# Mutating a minibinder against a carrier domain-containing protein

The target was a carrier domain-containing protein from the Terrabacteria group, possibly a single domain of it: MPTQQYTEKEVEAILKRQISKEFMYNKPEVILDNQSLLIDEEIIDSLGIFVLISFMEEQFQIKINPDEVLLDNFETIDTIKSLVMSKLGSL

The starting design was an 87-residue minibinder: MSARAIRRLAERAGLTYLLRGGSDEAEERAVAVARRKREILSSPEWMRNLERAREERRRRGLPPSPRVEEMIRLREEFLRVLEEEEQ

Computed backbone of the complex, before any changes:
Amino acid sequence: MPTQQYTEKEVEAILKRQISKEFMYNKPEVILDNQSLLIDEEIIDSLGIFVLISFMEEQFQIKINPDEVLLDNFETIDTIKSLVMSKLGSL
Amino acid sequence: MSARAIRRLAERAGLTYLLRGGSDEAEERAVAVARRKREILSSPEWMRNLERAREERRRRGLPPSPRVEEMIRLREEFLRVLEEEEQ
Repeated sequence: MPTQQYTEKEVEAILKRQISKEFMYNKPEVILDNQSLLIDEEIIDSLGIFVLISFMEEQFQIKINPDEVLLDNFETIDTIKSLVMSKLGSL
Repeated sequence: MSARAIRRLAERAGLTYLLRGGSDEAEERAVAVARRKREILSSPEWMRNLERAREERRRRGLPPSPRVEEMIRLREEFLRVLEEEEQ
């Protein structure tokens, strides 16, 4: 595994851009911020979680285990960022 | 896997928007996502997390969480569809 260095701000920016592109393509008036409730506000539906997981695993070269796929971990961009940072730190 | 089979899998999984570009790369991505989704949805660990969340709300006297119940239904439906496609 290559040791990729990602700052917290870089992870945040990548996640925000990807979520906007994938799940908010036809909602340009909706403002996405780090505390937006992605599932509760239906920005990411139940199936979209798996699209996002696949993206994160490829982008950051990490593996998210099924026991880490908790609804709380995907509640906001901040919680997703924390999960990614945790996985990067354990490489 | 044929393009037709890929499109049908995506449609049944709710992933047709991944095929918008119509490219081989879009199809490969859709297959990868569907396979990863299957791996996670088939995991006993993931179902135990949902069951734990369901039980916690019951213990607190709260009504069932619509999100948790939807995820459980989605898992059951998706796994059933994938098993039928493989037969």

All structures and effects on binding described here are a prediction model's plausible guesses, and none was measured.

## The site

The binder covered a mostly helical surface of the target. Target residues L47, I49, F50, V51 and I53 formed a hydrophobic patch that continued through P66, V69, L70 and L71, with the acidic E22, D40, E57, E58 and D67 around it.

In the starting design, binder helix 2 laid V33, K37, I40 and L41 against target F50, while its R29 and R36 formed salt bridges with target E22 and E57, respectively. From binder helix 3, W46 touched target F50 and hydrogen-bonded to the backbone of target V69. On helix 4, binder R67 paired with target D40, and binder M71 and L74 rested against target S46.

## K to E at position 37, E to I at position 45

The first variant changed K to E at position 37 and E to I at position 45, and was predicted to bind more weakly than the starting design. Binder K37 had lain against target L47 and F50, and binder E45 against target D67. The variant could not be placed reliably, so its contacts were unknown. Lysine's long hydrocarbon stem may suit a nonpolar patch better than the shorter glutamate does.

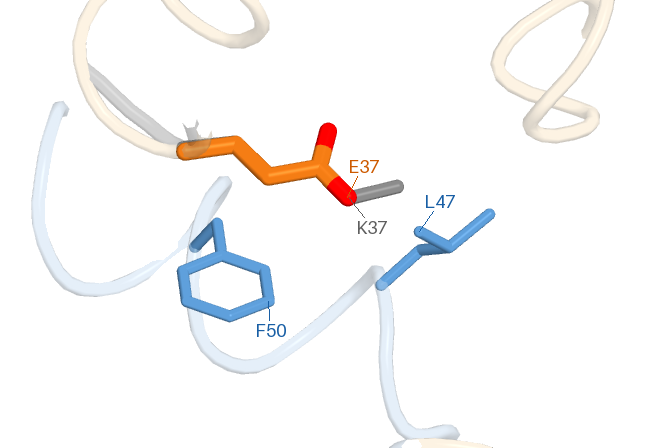
K to E at binder position 37, with the old side chain in gray, the new one in orange, and target L47 and F50 in blue. The close-ups each come from a single predicted structure, whose polar contacts are dashed; the description keeps to bonds found in a majority of the models.

## I to V at position 40, R to N at position 67

Combining I to V at position 40 with R to N at position 67 gave a predicted loss. Binder I40 had touched target F50, I53 and V69, while binder R67 had met target I39 and D40. No dependable model of the complex emerged, but both replacements were shorter and may have fallen short of those partners.

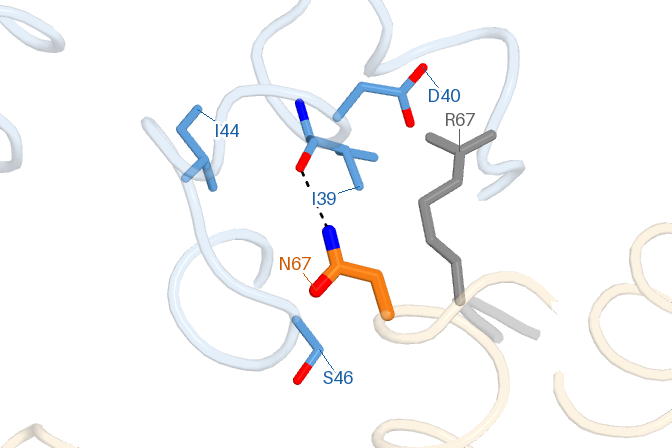
R to N at binder position 67, with target I39, D40, I44 and S46.

## S to M at position 43, M to E at position 71

With S to M at position 43 and M to E at position 71, the design was expected to be a weaker binder. The binder's loop residue S43 had rested on target P66, and its M71 on target S46, I49 and L71. The new arrangement was uncertain, though a carboxylate among mostly nonpolar neighbors would plausibly pay a price for shedding water.

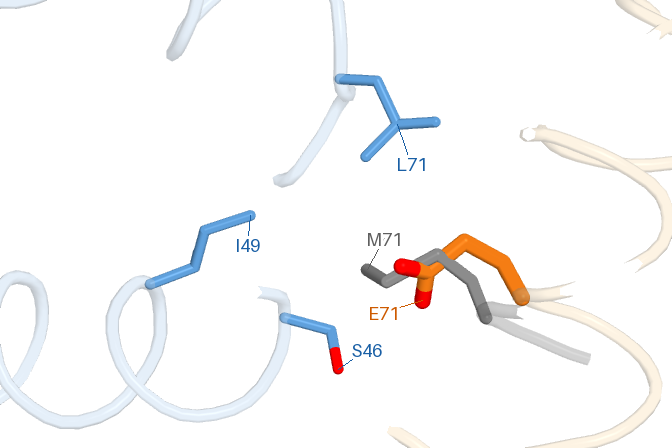
M to E at binder position 71, with target S46, I49 and L71.

## G to F at position 14, I to L at position 40

Mutating G to F at position 14 and I to L at position 40 was predicted to be deleterious. Binder G14 had only grazed target L47, whereas binder I40 had sat within the hydrophobic patch. Without a trustworthy placement, the cause stayed open: the loop may have needed glycine's flexibility, or leucine's different branching may have fitted poorly.

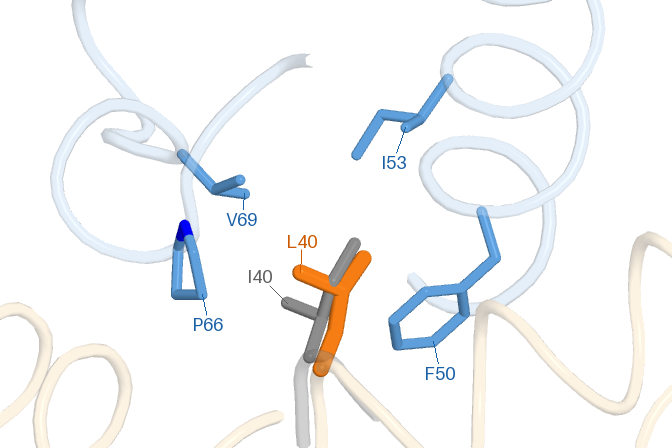
I to L at binder position 40, with target F50, I53, P66 and V69.

## I to E at position 40, M to H at position 71

A large predicted loss followed from I to E at position 40 together with M to H at position 71. The new contacts could not be established. Both original side chains had covered hydrophobic target residues, so introducing a charge and a polar ring probably disturbed two parts of the interface at once.

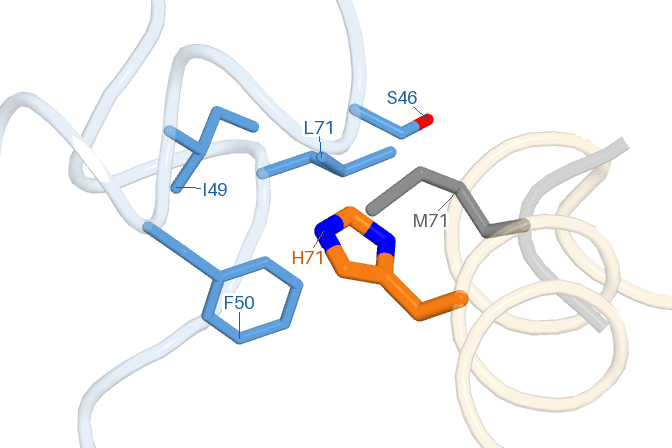
M to H at binder position 71, with target S46, I49, F50 and L71.

## G to E at position 22, K to P at position 37

The variant carrying G to E at position 22 and K to P at position 37 was predicted to bind more weakly. Binder G22 had made no lasting contact with the target, and the variant's position was unresolved. Proline lacks the backbone NH that a helix uses for hydrogen bonding, so it may have distorted binder helix 2 opposite target L47 and F50.

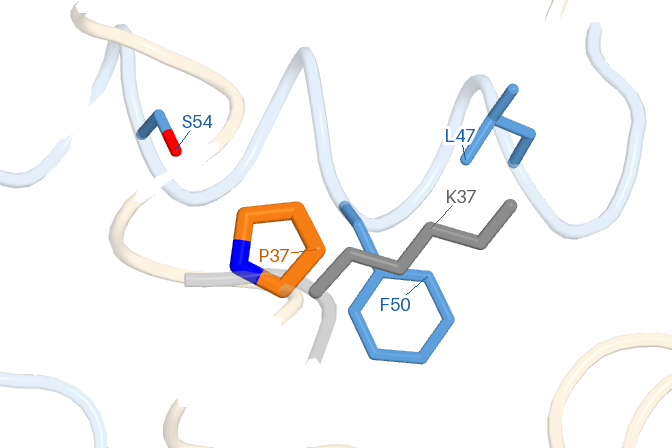
K to P at binder position 37, with target L47, F50 and S54.

## R to E at position 29, W to I at position 46

Changing R to E at position 29 and W to I at position 46 was predicted to be deleterious. No reliable geometry was available to explain it. On chemical grounds, binder E29 could repel its former salt-bridge partner, target E22, and isoleucine's side chain could not replace tryptophan's hydrogen bond to target V69. The starting design remained the best design so far.

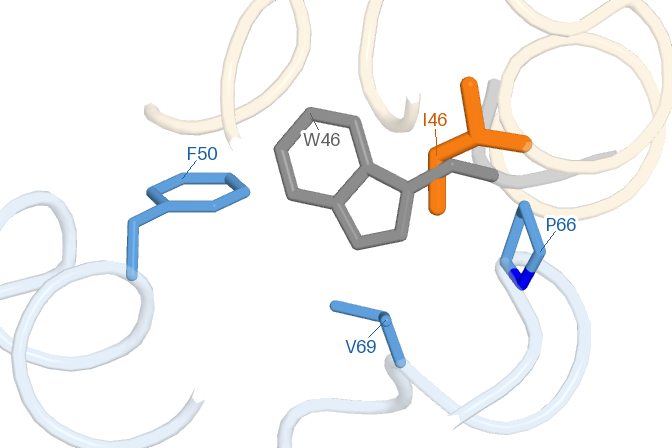
W to I at binder position 46, with target F50, P66 and V69.

## K to M at position 37, V to I at position 68

With K to M at position 37 and V to I at position 68, the variant was predicted to bind far more tightly, and it became the best design so far. Binder M37 touched target L47 and F50 as lysine had, and binder I68, like valine, only brushed target L71.

Elsewhere, binder L15 gained contact with target L47 and binder I40 with target P66. Less favorably, binder N49 lost its hydrogen bond to the backbone of target D67, and binder R36 approached the similarly charged target K63. Methionine plausibly kept lysine's reach without bringing a charge to the hydrophobic patch, but the paired mutations could not be credited separately.

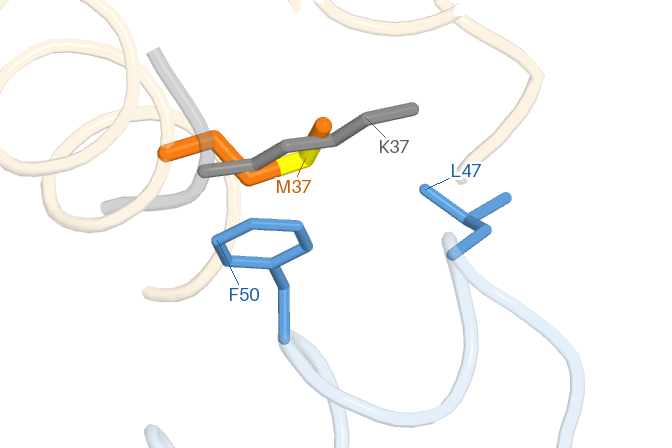
K to M at binder position 37, with target L47 and F50.

## L to Y at position 41, S to W at position 43

Adding L to Y at position 41 and S to W at position 43 to that design produced a large predicted loss. Binder Y41 still met target F50, which binder W46 now also touched, and binder W43 reached target N65 as well as P66. However, binder I40 lost target P66 and V69, and binder V33 lost target S54. The bulky rings may have propped helix 2 away from the surface.

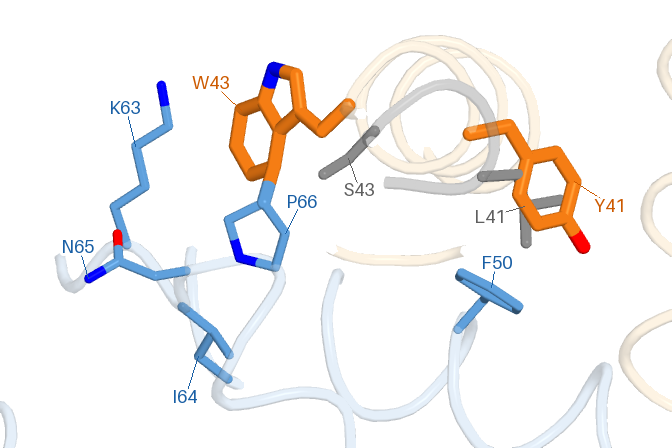
S to W at binder position 43 and L to Y at position 41, with target F50, N65 and P66.

## E to R at position 11, A to R at position 32

The pairing of E to R at position 11 with A to R at position 32 was predicted to be beneficial, and both were carried forward. Binder position 11 had no persistent target contact before or after. Binder R32 lightly touched target S54, as alanine had, and also grazed target E58. These contacts explained little, although a more positive binder may have complemented the acidic target at longer range.

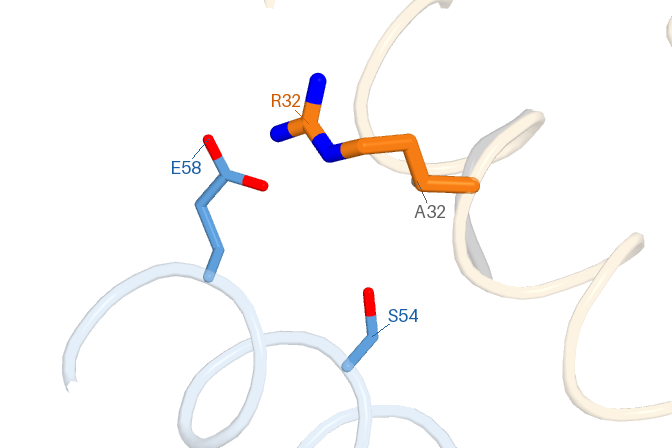
A to R at binder position 32, with target S54 and E58.

## I to V at position 40, I to N at position 68

A variant with I to V at position 40 and I to N at position 68 was expected to be a weaker binder than the best design so far. Binder V40 kept target F50, P66 and V69 but no longer reached I53, while binder N68 stayed at the fringe of target L71. Binder L18 gained target V51, and binder V33 lost target S54. Valine's missing carbon may have left a gap, though asparagine could also have contributed.

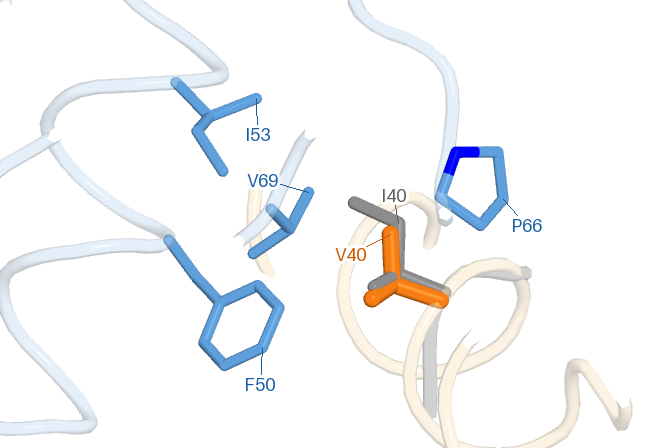
I to V at binder position 40, with target F50, I53, P66 and V69.

## M to N at position 71

On its own, M to N at position 71 was predicted to be deleterious. Binder M71 had spanned target S46, I49, F50 and L71, whereas asparagine made only a hydrogen bond to S46. Binder W46 also exchanged target P66 for F50, and binder L18 gained target V51. A single polar bond apparently could not replace broad nonpolar packing, in keeping with the earlier glutamate and histidine variants.

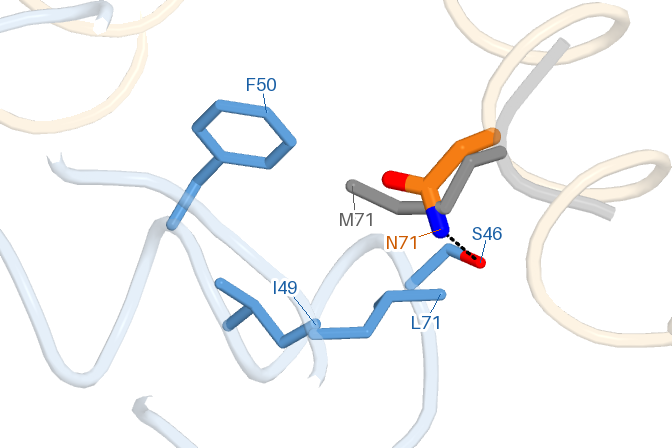
M to N at binder position 71, with target S46, I49, F50 and L71.

## I to Y at position 40

After the single mutation of I to Y at position 40, the design was predicted to bind far more weakly. Tyrosine retained all of isoleucine's partners, added target N65 and hydrogen-bonded to the backbone of target I64, while binder V33 lost target S54. The contacts alone did not account for so large a change. The ring may simply have been too big to let the helix seat properly.

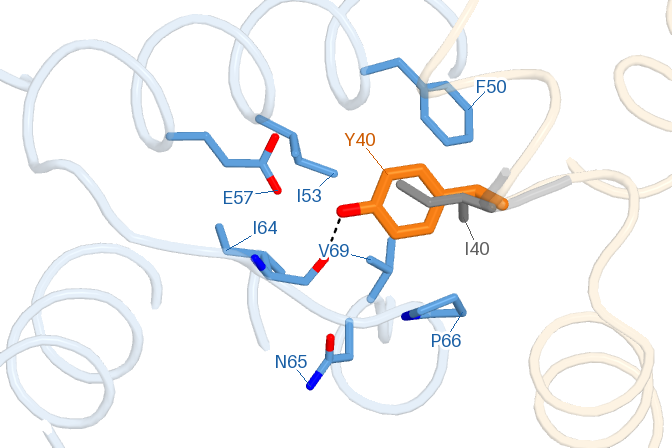
I to Y at binder position 40, with target F50, I53, I64, N65, P66 and V69.

## L to Q at position 18

Changing L to Q at position 18 was predicted to be neutral, and the mutation was not kept. In the best design so far, this binder loop residue had only skimmed target E22 and V51. Glutamine settled against target L47 instead, suggesting that this edge of the interface could accommodate a polar side chain.

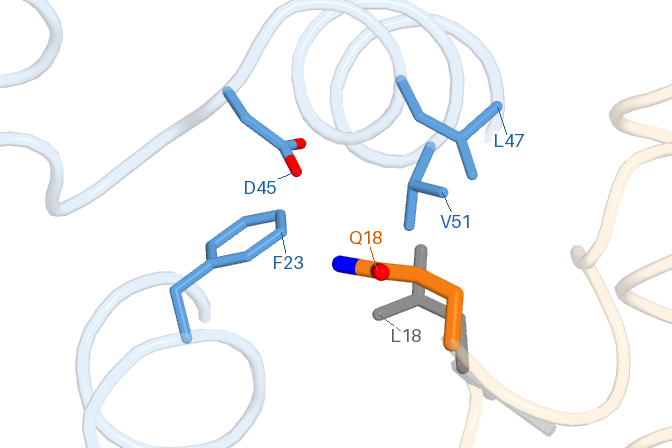
L to Q at binder position 18, with target F23, D45, L47 and V51.

## M to Y at position 37

The mutation of M to Y at position 37 brought a large predicted loss. Tyrosine still touched target L47 and F50, but binder V33 and M71 both lost target F50, and binder L74 lost target S46. Binder R67 gained a contact with target D45. A rigid ring probably displaced neighbors that the flexible methionine had allowed to close around the patch.

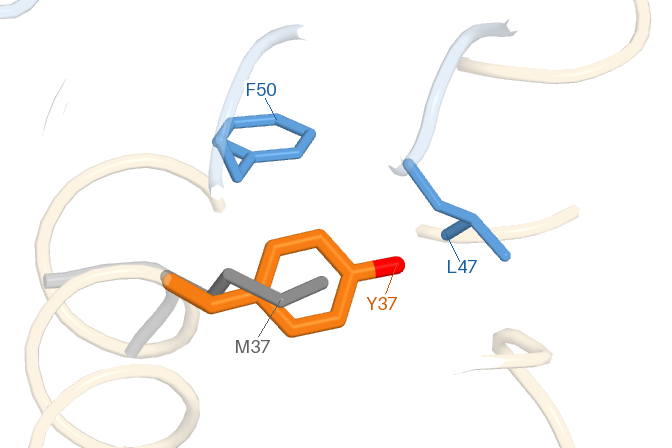
M to Y at binder position 37, with target L47 and F50.

## R to K at position 32, S to T at position 43

Together, R to K at position 32 and S to T at position 43 left predicted binding about the same, so neither was retained. Binder K32 formed a salt bridge with target E58, and binder T43 preserved the contact with target P66. Both mutations were conservative, and a salt bridge at the rim may add little because water competes for both charges.

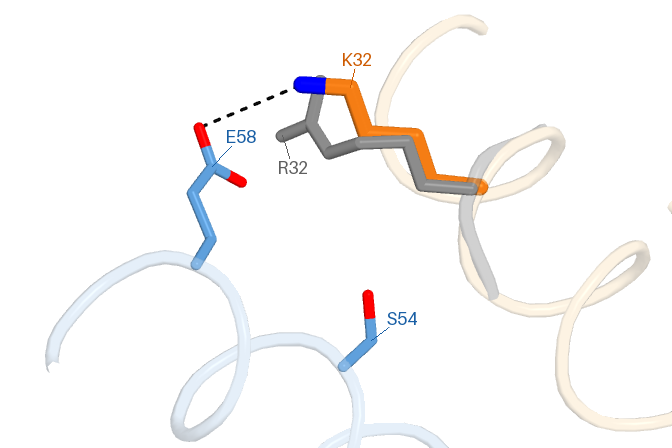
R to K at binder position 32, with target S54 and E58.

## R to Q at position 20, I to V at position 40

The variant combining R to Q at position 20 with I to V at position 40 was expected to be a weaker binder. Neither residue at binder position 20 held a consistent target contact in this comparison. Binder V40 again lost target I53, and binder V33 again lost target S54. The repetition pointed toward valine, although it was never tested alone and the lost positive charge might also have mattered.

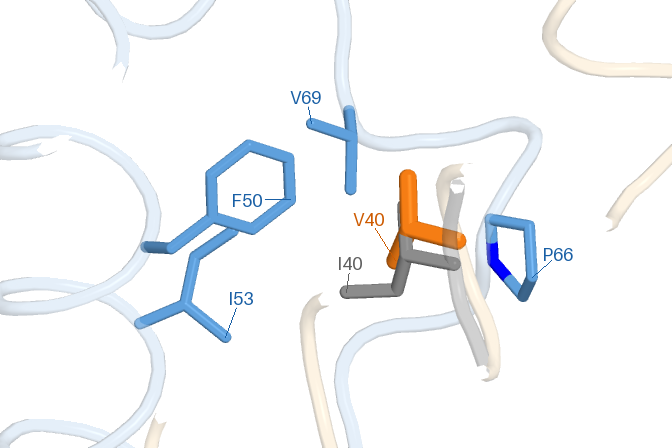
I to V at binder position 40, with target F50, I53, P66 and V69.

## W to Y at position 46

Mutating W to Y at position 46 gave a predicted gain, making this variant the best design so far. Binder W46 had been touching target P66 and V69, with a hydrogen bond to the V69 backbone. Tyrosine gave up that bond and lay against target F50 and V69. Binder N49 recovered its hydrogen bond to the backbone of target D67, while binder E70 lost contact with target S46. The smaller aromatic ring may have let helix 3 sit more comfortably while offering a flat face that isoleucine had lacked.

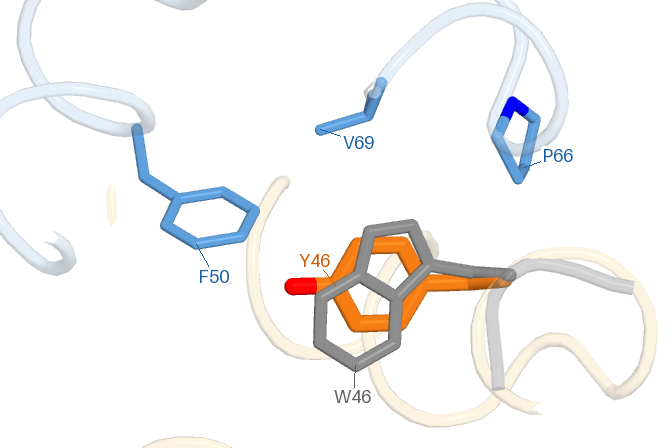
W to Y at binder position 46, with target F50, P66 and V69.

## R to Q at position 67

The change of R to Q at position 67 was predicted to be neutral and was not adopted. Glutamine stayed against target I39 but lost the salt bridge to target D40. Binder E70 regained target S46 and came near the similarly charged target D45. The salt bridge thus seemed dispensable in this design.

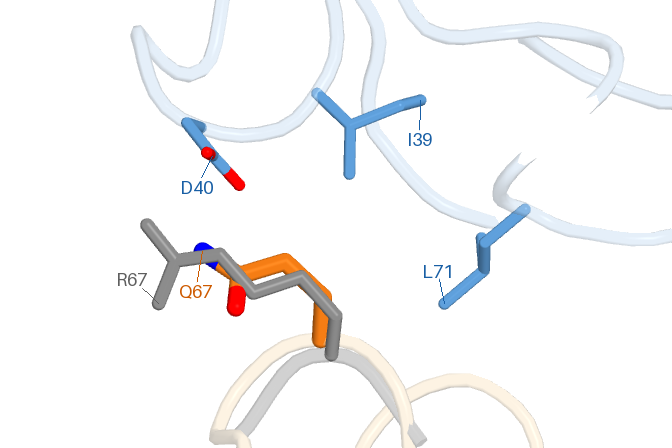
R to Q at binder position 67, with target I39, D40 and L71.

## The final design

The best design overall had this sequence: MSARAIRRLARRAGLTYLLRGGSDEAEERAVRVARRMREILSSPEYMRNLERAREERRRRGLPPSPRIEEMIRLREEFLRVLEEEEQ

It carried E to R at position 11, A to R at position 32, K to M at position 37, W to Y at position 46 and V to I at position 68. It was predicted to bind far more tightly than the starting design, and its interface was modelled with confidence.

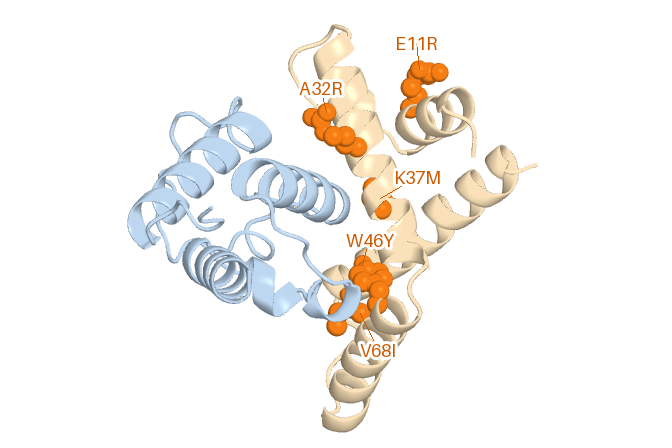
The final complex, with the target in pale blue, the binder in pale orange and the side chains that differ from the start as orange spheres.

## What this target wants from a binder

The predictions favored a close-fitting, largely nonpolar surface around target F50, supplied by binder V33, M37, I40, L41, Y46, M71 and L74. Isoleucine suited position 40, where every variant with a replacement fared worse. Flexible, uncharged methionine was favored at positions 37 and 71, although the predicted gain at 37 was shared with isoleucine at 68. At position 46, tyrosine was preferred to tryptophan.

Around this core, binder R29 and R36 kept salt bridges to target E22 and E57, though neither was mutated alone. Arginines at binder positions 11 and 32 were favored as a pair, perhaps for their charge. Binder positions 18 and 67 tolerated glutamine.

The predictions argued against charged or small polar side chains in the core, proline in helix 2, and large rings at binder positions 37 and 40 or at 41 and 43 together. They favored side chains that fitted while leaving their neighbors' packing intact over those that merely touched more of the target.